Client: What stands out at this site on the target, a cytoplasmic protein from Enhydrobacter aerosaccus?

Consultant: A histidine on one of its helices, which the starting antibody Fv surrounds with aromatic rings from both chains. The structures and binding effects we discuss are all computed, and none is measured.

Client: Here is the target sequence: MKRELANRIAGAMKQVERSLGALDEAIRDVENEAERKQMLRTVIEAVHNLHQHISVPVARRYPDLHPDGHGRTY

And here is the starting design: VH: QVQLQQSGPEVVKPGASVKMSCKASGYTFTKYAMHWVRQKPGQGLDWIGYIFPSDGDTDYDEKFKGKATLTSDTSTSTAYMELSSLRSEDTAVYYCARGLNGSGSGSWFAYWGQGTLVTVSS VL: DIVMTQSPDSLAVSLGERVTMNCKSSQSLGLNWKERYFLAWYQQKPGQSPKLLIYWGSIRASGVPDRFSGSGSGTDFTLTISSVQAEDVAVYYCQQLYYGYTFGGGTKLEIK

Consultant: That histidine is the target's His48. Numbering runs sequentially along each chain, without an antibody numbering scheme.

Client: Start with light-chain leucine 97 to aspartate, in CDR-L3. The leucine's backbone hydrogen-bonds to the target's Gln52.

Consultant: Predicted affinity rises, and this variant becomes the current lead. The aspartate keeps the backbone bond and adds a hydrogen bond to the target's His48. Heavy-chain Trp108 also gains contact with the target's Ile44, and light-chain Arg36 settles against its Asp24, while light-chain Trp56 loses touch with His48. The likely benefit is a polar partner for the histidine ring, which leucine's side chain cannot supply.

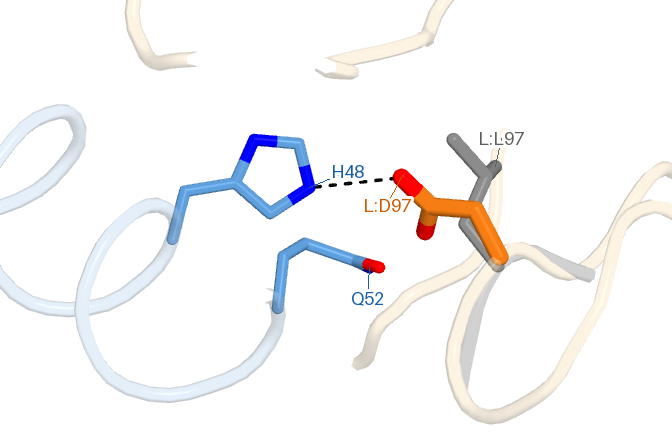
Light-chain leucine 97 to aspartate near the target's His48 and Gln52, with the old side chain gray, the new one orange and target residues blue. Only one of the repeated predictions is pictured each time, with dashes for its possible hydrogen bonds; the text counts only contacts that most of the models share.

Client: What about light-chain glycine 30 to asparagine, in CDR-L1? The glycine has no consistent contact with the target.

Consultant: It outperforms the lead in silico and takes its place, so the current lead carries both Asp97 and Asn30. The asparagine only grazes the target's Asp68. Elsewhere, hydrogen bonds form from the backbones of heavy-chain Gly102 and Ser105 to the target's Asn49 and His53, respectively, and from light-chain Tyr101 to its Gln52. The effect may be indirect, through a loop shape that seats the whole antibody better.

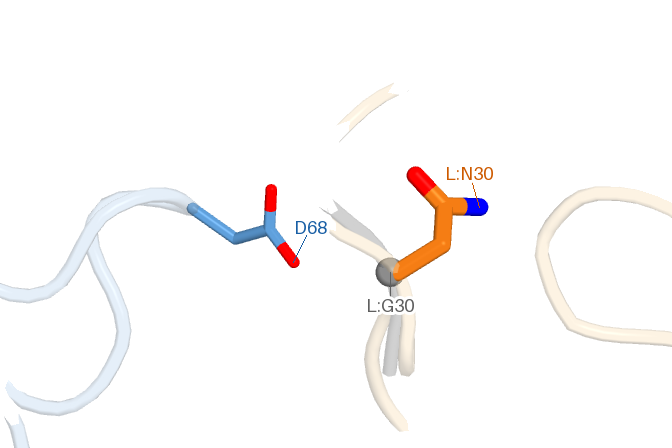
Light-chain glycine 30 to asparagine, with the target's Asp68.

Client: Next is light-chain tryptophan 33 to tyrosine. This CDR-L1 residue lies against the target's Leu20, Gly21, Asp24, Val43 and Val47, and hydrogen-bonds to the backbone of its Glu17.

Consultant: Predicted affinity falls sharply, and the complex cannot be modelled reliably. Tryptophan's fused rings span a broad, largely nonpolar patch while the ring NH can donate a hydrogen bond. Tyrosine probably cannot reproduce both the coverage and that geometry.

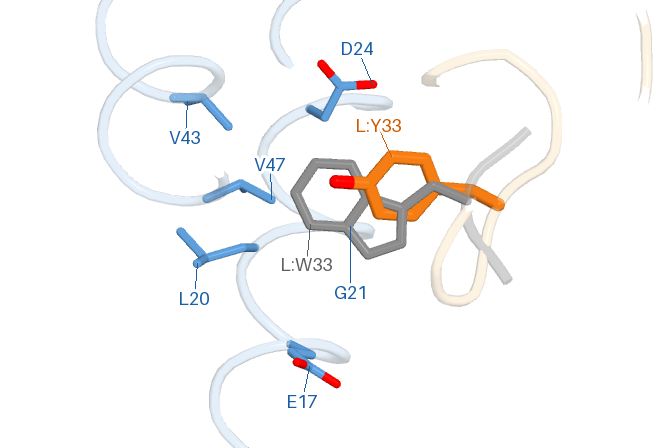
Light-chain tryptophan 33 to tyrosine, with the target's Glu17, Leu20, Gly21, Asp24, Val43 and Val47.

Client: And light-chain leucine 29 to alanine? It is in the same loop, with no stable target contact.

Consultant: That mutation is predicted to diminish binding greatly, and leaves the antibody's placement uncertain. Target contacts don't explain it. A hydrophobic residue here often anchors CDR-L1 to the body of the domain, and alanine may be too small for that job.

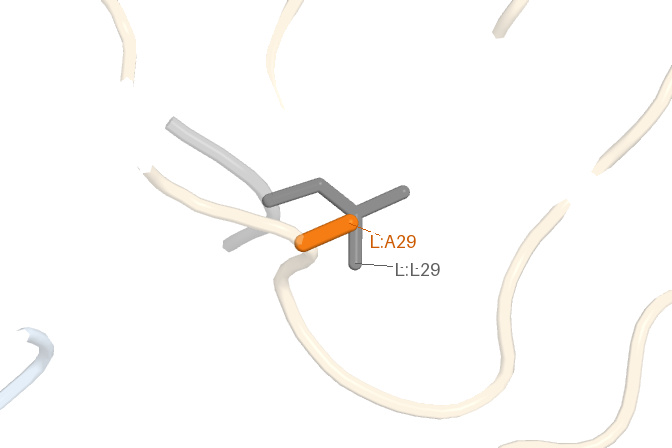
Light-chain leucine 29 to alanine, with no target residue near enough to draw.

Client: In CDR-L2, light-chain Trp56 rests against the target's Ile44 and Val47. How does tryptophan 56 to valine fare?

Consultant: It underperforms the lead in silico by a wide margin, with no dependable bound structure. Those target side chains form a hydrophobic surface suited to a large, flat ring, and valine is probably too short to cover it.

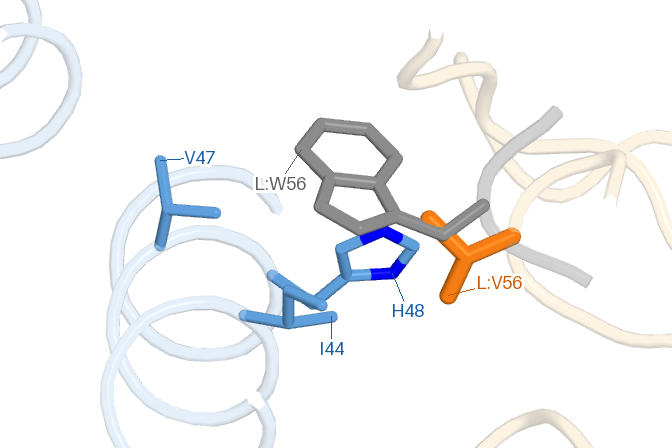
Light-chain tryptophan 56 to valine, with the target's Ile44, Val47 and His48.

Client: Take light-chain asparagine 30 to leucine, where the asparagine just brushes the target's Asp68.

Consultant: Predicted affinity is much lower, and the binding orientation is unresolved. So faint a contact hardly accounts for that. Glycine and asparagine both tolerate backbone angles that leucine disfavors, so the loop may need an unusual turn here.

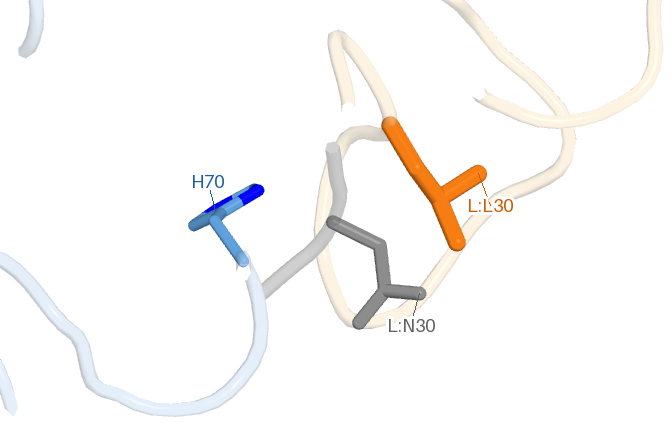
Light-chain asparagine 30 to leucine, with the target's His70.

Client: What happens with heavy-chain serine 105 to glutamine, in CDR-H3? The serine's backbone hydrogen-bonds to the target's His53.

Consultant: Predicted affinity decreases. The glutamine leans against the target's Gln52, but the His53 bond disappears, as does the backbone bond from heavy-chain Gly102 to the target's Asn49. The longer side chain probably displaces a loop that needs to lie close to the helix.

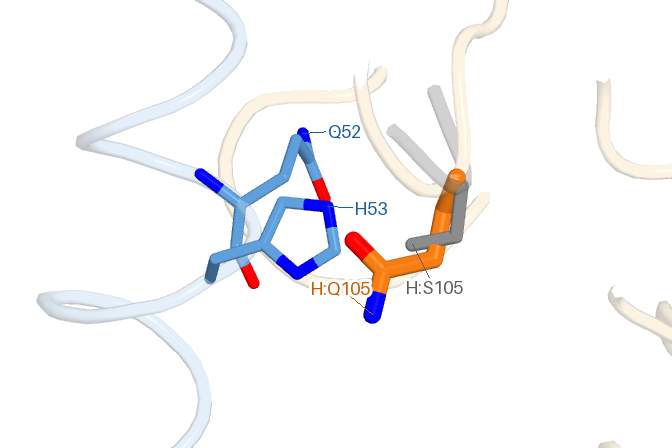
Heavy-chain serine 105 to glutamine, with the target's Gln52 and His53.

Client: Consider light-chain tyrosine 99 to isoleucine. In CDR-L3, the tyrosine contacts the target's Val56, Ala59, Arg60, His66 and His70.

Consultant: Predicted affinity falls steeply. Of those target residues, isoleucine reaches only Val56 and His66. Light-chain Tyr98 gains a hydrogen bond to the backbone of the target's Pro67, but heavy-chain Asn101 and Gly102 lose theirs to its His48 and Asn49, and light-chain Arg36 fits less snugly against its Asp24. The tyrosine ring seems to bridge the helix and the following loop, steadying the wider interface.

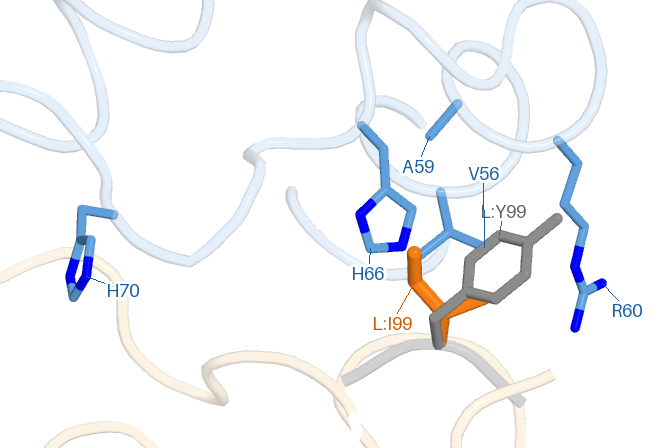
Light-chain tyrosine 99 to isoleucine, with the target's Val56, Ala59, Arg60, His66 and His70.

Client: How about light-chain serine 28 to asparagine? This CDR-L1 serine makes only glancing contact with the target's Asp68.

Consultant: The variant underperforms the lead in silico. The asparagine finds no lasting partner on the target. A small residue may fit this edge better, though the contacts say little about why.

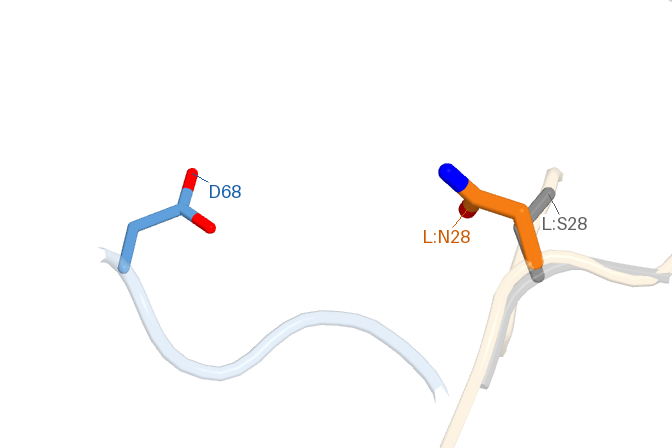
Light-chain serine 28 to asparagine, with the target's Asp68.

Client: Heavy-chain Asp59, in CDR-H2, forms a salt bridge with the target's Arg60. What does aspartate 59 to glutamine do?

Consultant: It is predicted to diminish binding. Glutamine still hydrogen-bonds to Arg60, but it is neutral. That suggests the charge attraction contributes something a hydrogen bond alone does not replace.

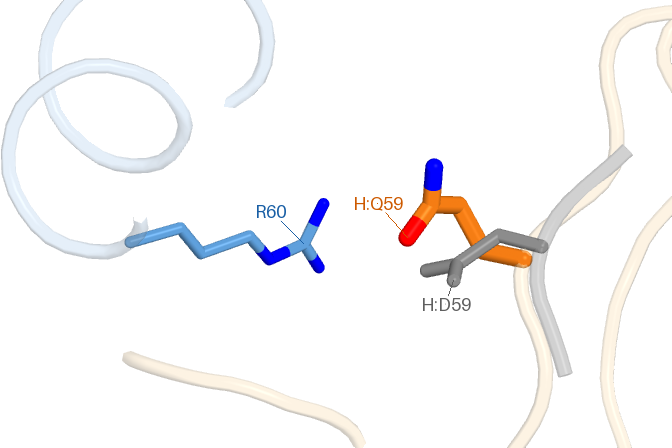
Heavy-chain aspartate 59 to glutamine, with the target's Arg60.

Client: Now light-chain phenylalanine 38 to methionine, in CDR-L1. The ring sits against the target's His48 and His51.

Consultant: Predicted affinity is far lower, and no trustworthy arrangement of the complex emerges. Methionine is also hydrophobic, but it is flexible and has no ring. The histidines probably favor a rigid aromatic face.

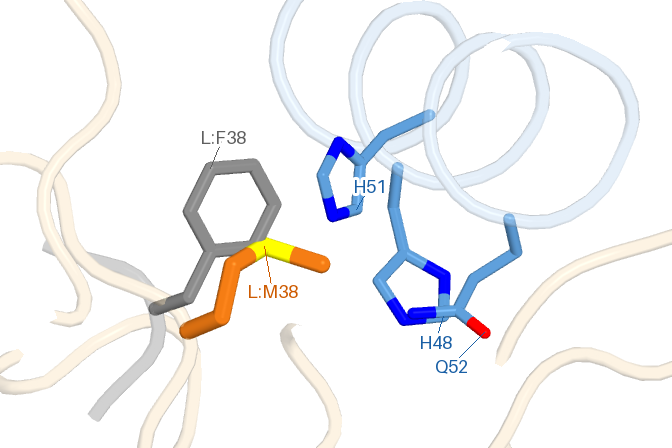
Light-chain phenylalanine 38 to methionine, with the target's His48, His51 and Gln52.

Client: And light-chain leucine 31 to aspartate? This CDR-L1 leucine lies against the target's Glu17.

Consultant: Here predicted affinity decreases greatly, and the model cannot place the antibody with confidence. Leucine can rest along the glutamate's carbon chain, whereas aspartate would lose that nonpolar contact and bring like charges together, a plausible cause.

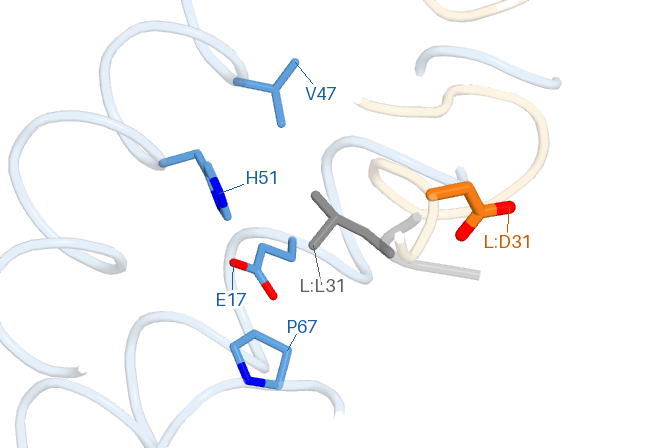
Light-chain leucine 31 to aspartate, overlaid on the lead's pose, with the target's Glu17, Val47, His51 and Pro67.

Client: What of light-chain arginine 36 to lysine, also in CDR-L1? The arginine presses against the target's Asp24 and forms a salt bridge with it, close to the target's similarly charged Arg28.

Consultant: It heavily underperforms the lead in silico, and its bound geometry is uncertain. Lysine keeps the charge, so charge alone appears insufficient. Arginine's longer reach and flat guanidinium group, which can donate several hydrogen bonds, probably suit Asp24 better.

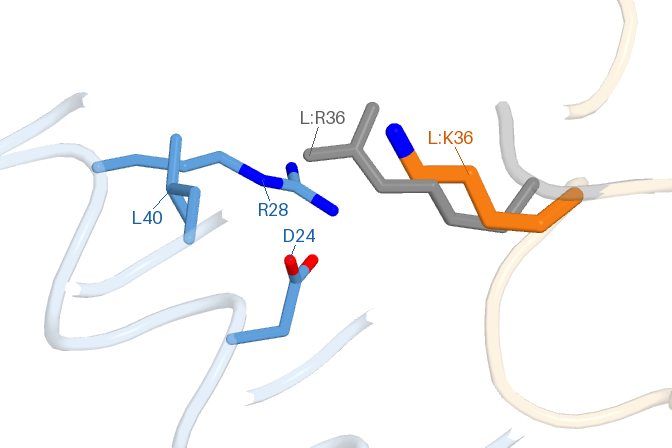
Light-chain arginine 36 to lysine, with the target's Asp24, Arg28 and Leu40.

Client: Return to light-chain Trp56 and its contacts with the target's Ile44 and Val47. How does tryptophan 56 to leucine compare?

Consultant: Predicted affinity falls a long way, again without a reliable structure. Leucine is longer than valine, yet neither substitutes for tryptophan. The patch seems to need breadth or aromatic shape as well as hydrophobicity.

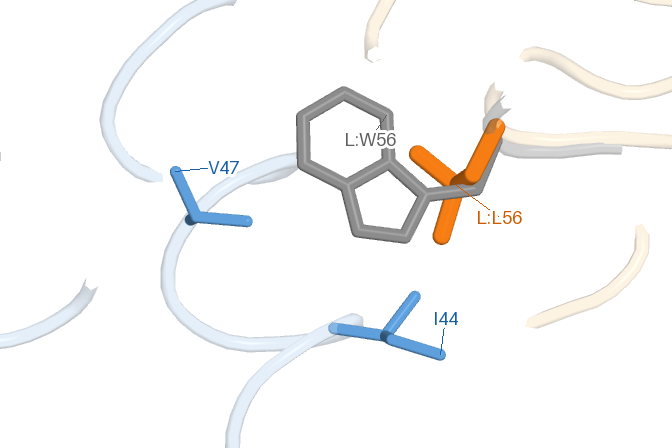
Light-chain tryptophan 56 to leucine, overlaid on the lead's pose, with the target's Ile44 and Val47.

Client: Then light-chain aspartate 97 to serine? The aspartate hydrogen-bonds to the target's His48 and, through its backbone, to Gln52.

Consultant: Predicted affinity is lower. Serine keeps the Gln52 bond but loses the one to His48. Light-chain Ile59 picks up contact with the target's Leu40, while heavy-chain Asn101, Gly102 and Ser105 lose their hydrogen bonds to its His48, Asn49 and His53. Leucine, serine and aspartate all make the backbone bond, so aspartate's advantage probably lies in its carboxylate engaging the histidine.

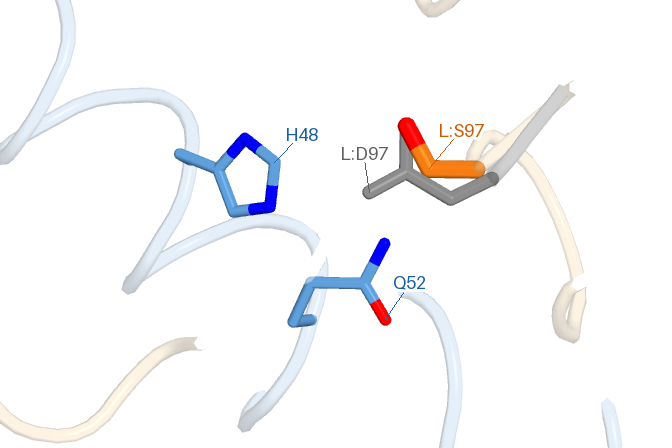
Light-chain aspartate 97 to serine, with the target's His48 and Gln52.

Client: What about light-chain leucine 29 to aspartate, where the leucine has no persistent contact with the target?

Consultant: This is predicted to diminish binding severely, and the antibody's position is poorly defined. As with alanine, target contacts offer no explanation. Both results fit the idea that a bulky hydrophobic side chain supports the loop from within.

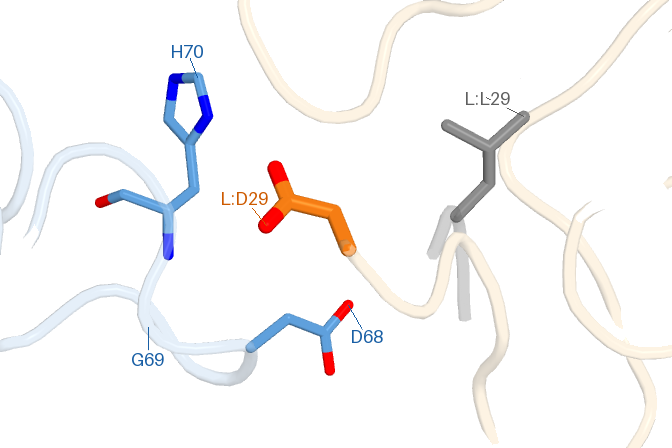
Light-chain leucine 29 to aspartate, overlaid on the lead's pose, with the target's Asp68, Gly69 and His70.

Client: Which design comes out best overall?

Consultant: The one combining light-chain leucine 97 to aspartate and glycine 30 to asparagine. Its predicted affinity is much higher than the starting design's, and its interface is modelled with confidence.

Its sequence is: VH: QVQLQQSGPEVVKPGASVKMSCKASGYTFTKYAMHWVRQKPGQGLDWIGYIFPSDGDTDYDEKFKGKATLTSDTSTSTAYMELSSLRSEDTAVYYCARGLNGSGSGSWFAYWGQGTLVTVSS VL: DIVMTQSPDSLAVSLGERVTMNCKSSQSLNLNWKERYFLAWYQQKPGQSPKLLIYWGSIRASGVPDRFSGSGSGTDFTLTISSVQAEDVAVYYCQQDYYGYTFGGGTKLEIK

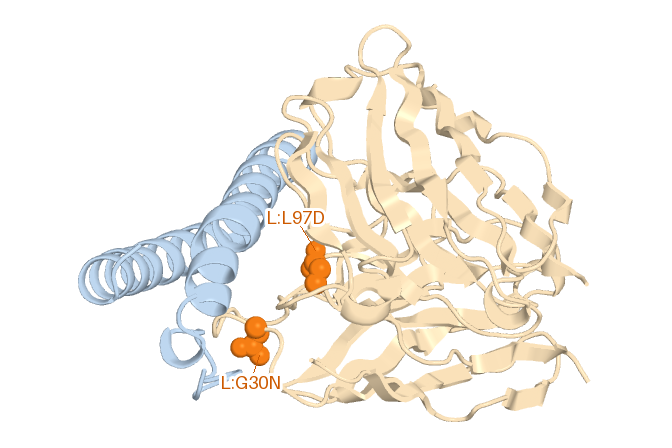
The whole final complex, with the target pale blue, the binder pale orange and the side chains that differ from the start as orange spheres.

Client: So what does this target want from a binder?

Consultant: The predictions favor large aromatic side chains on the light chain: Trp33 over the target patch around Leu20 and Val43, Trp56 on the target's Ile44 and Val47, Phe38 against its His48 and His51, and Tyr99 between its Val56 and His70. They also favor specific polar partners: light-chain Asp97 for the target's His48, light-chain Arg36 for its Asp24, and heavy-chain Asp59 for its Arg60.

Loop shape appears to matter too, with light-chain Leu29 and Asn30 preferred despite little or no target contact, and small serines preferred at light-chain 28 and heavy-chain 105. The predictions argue against shrinking the aromatics, swapping that arginine for lysine, neutralizing either aspartate, or replacing light-chain Leu31 with an acid beside the target's Glu17.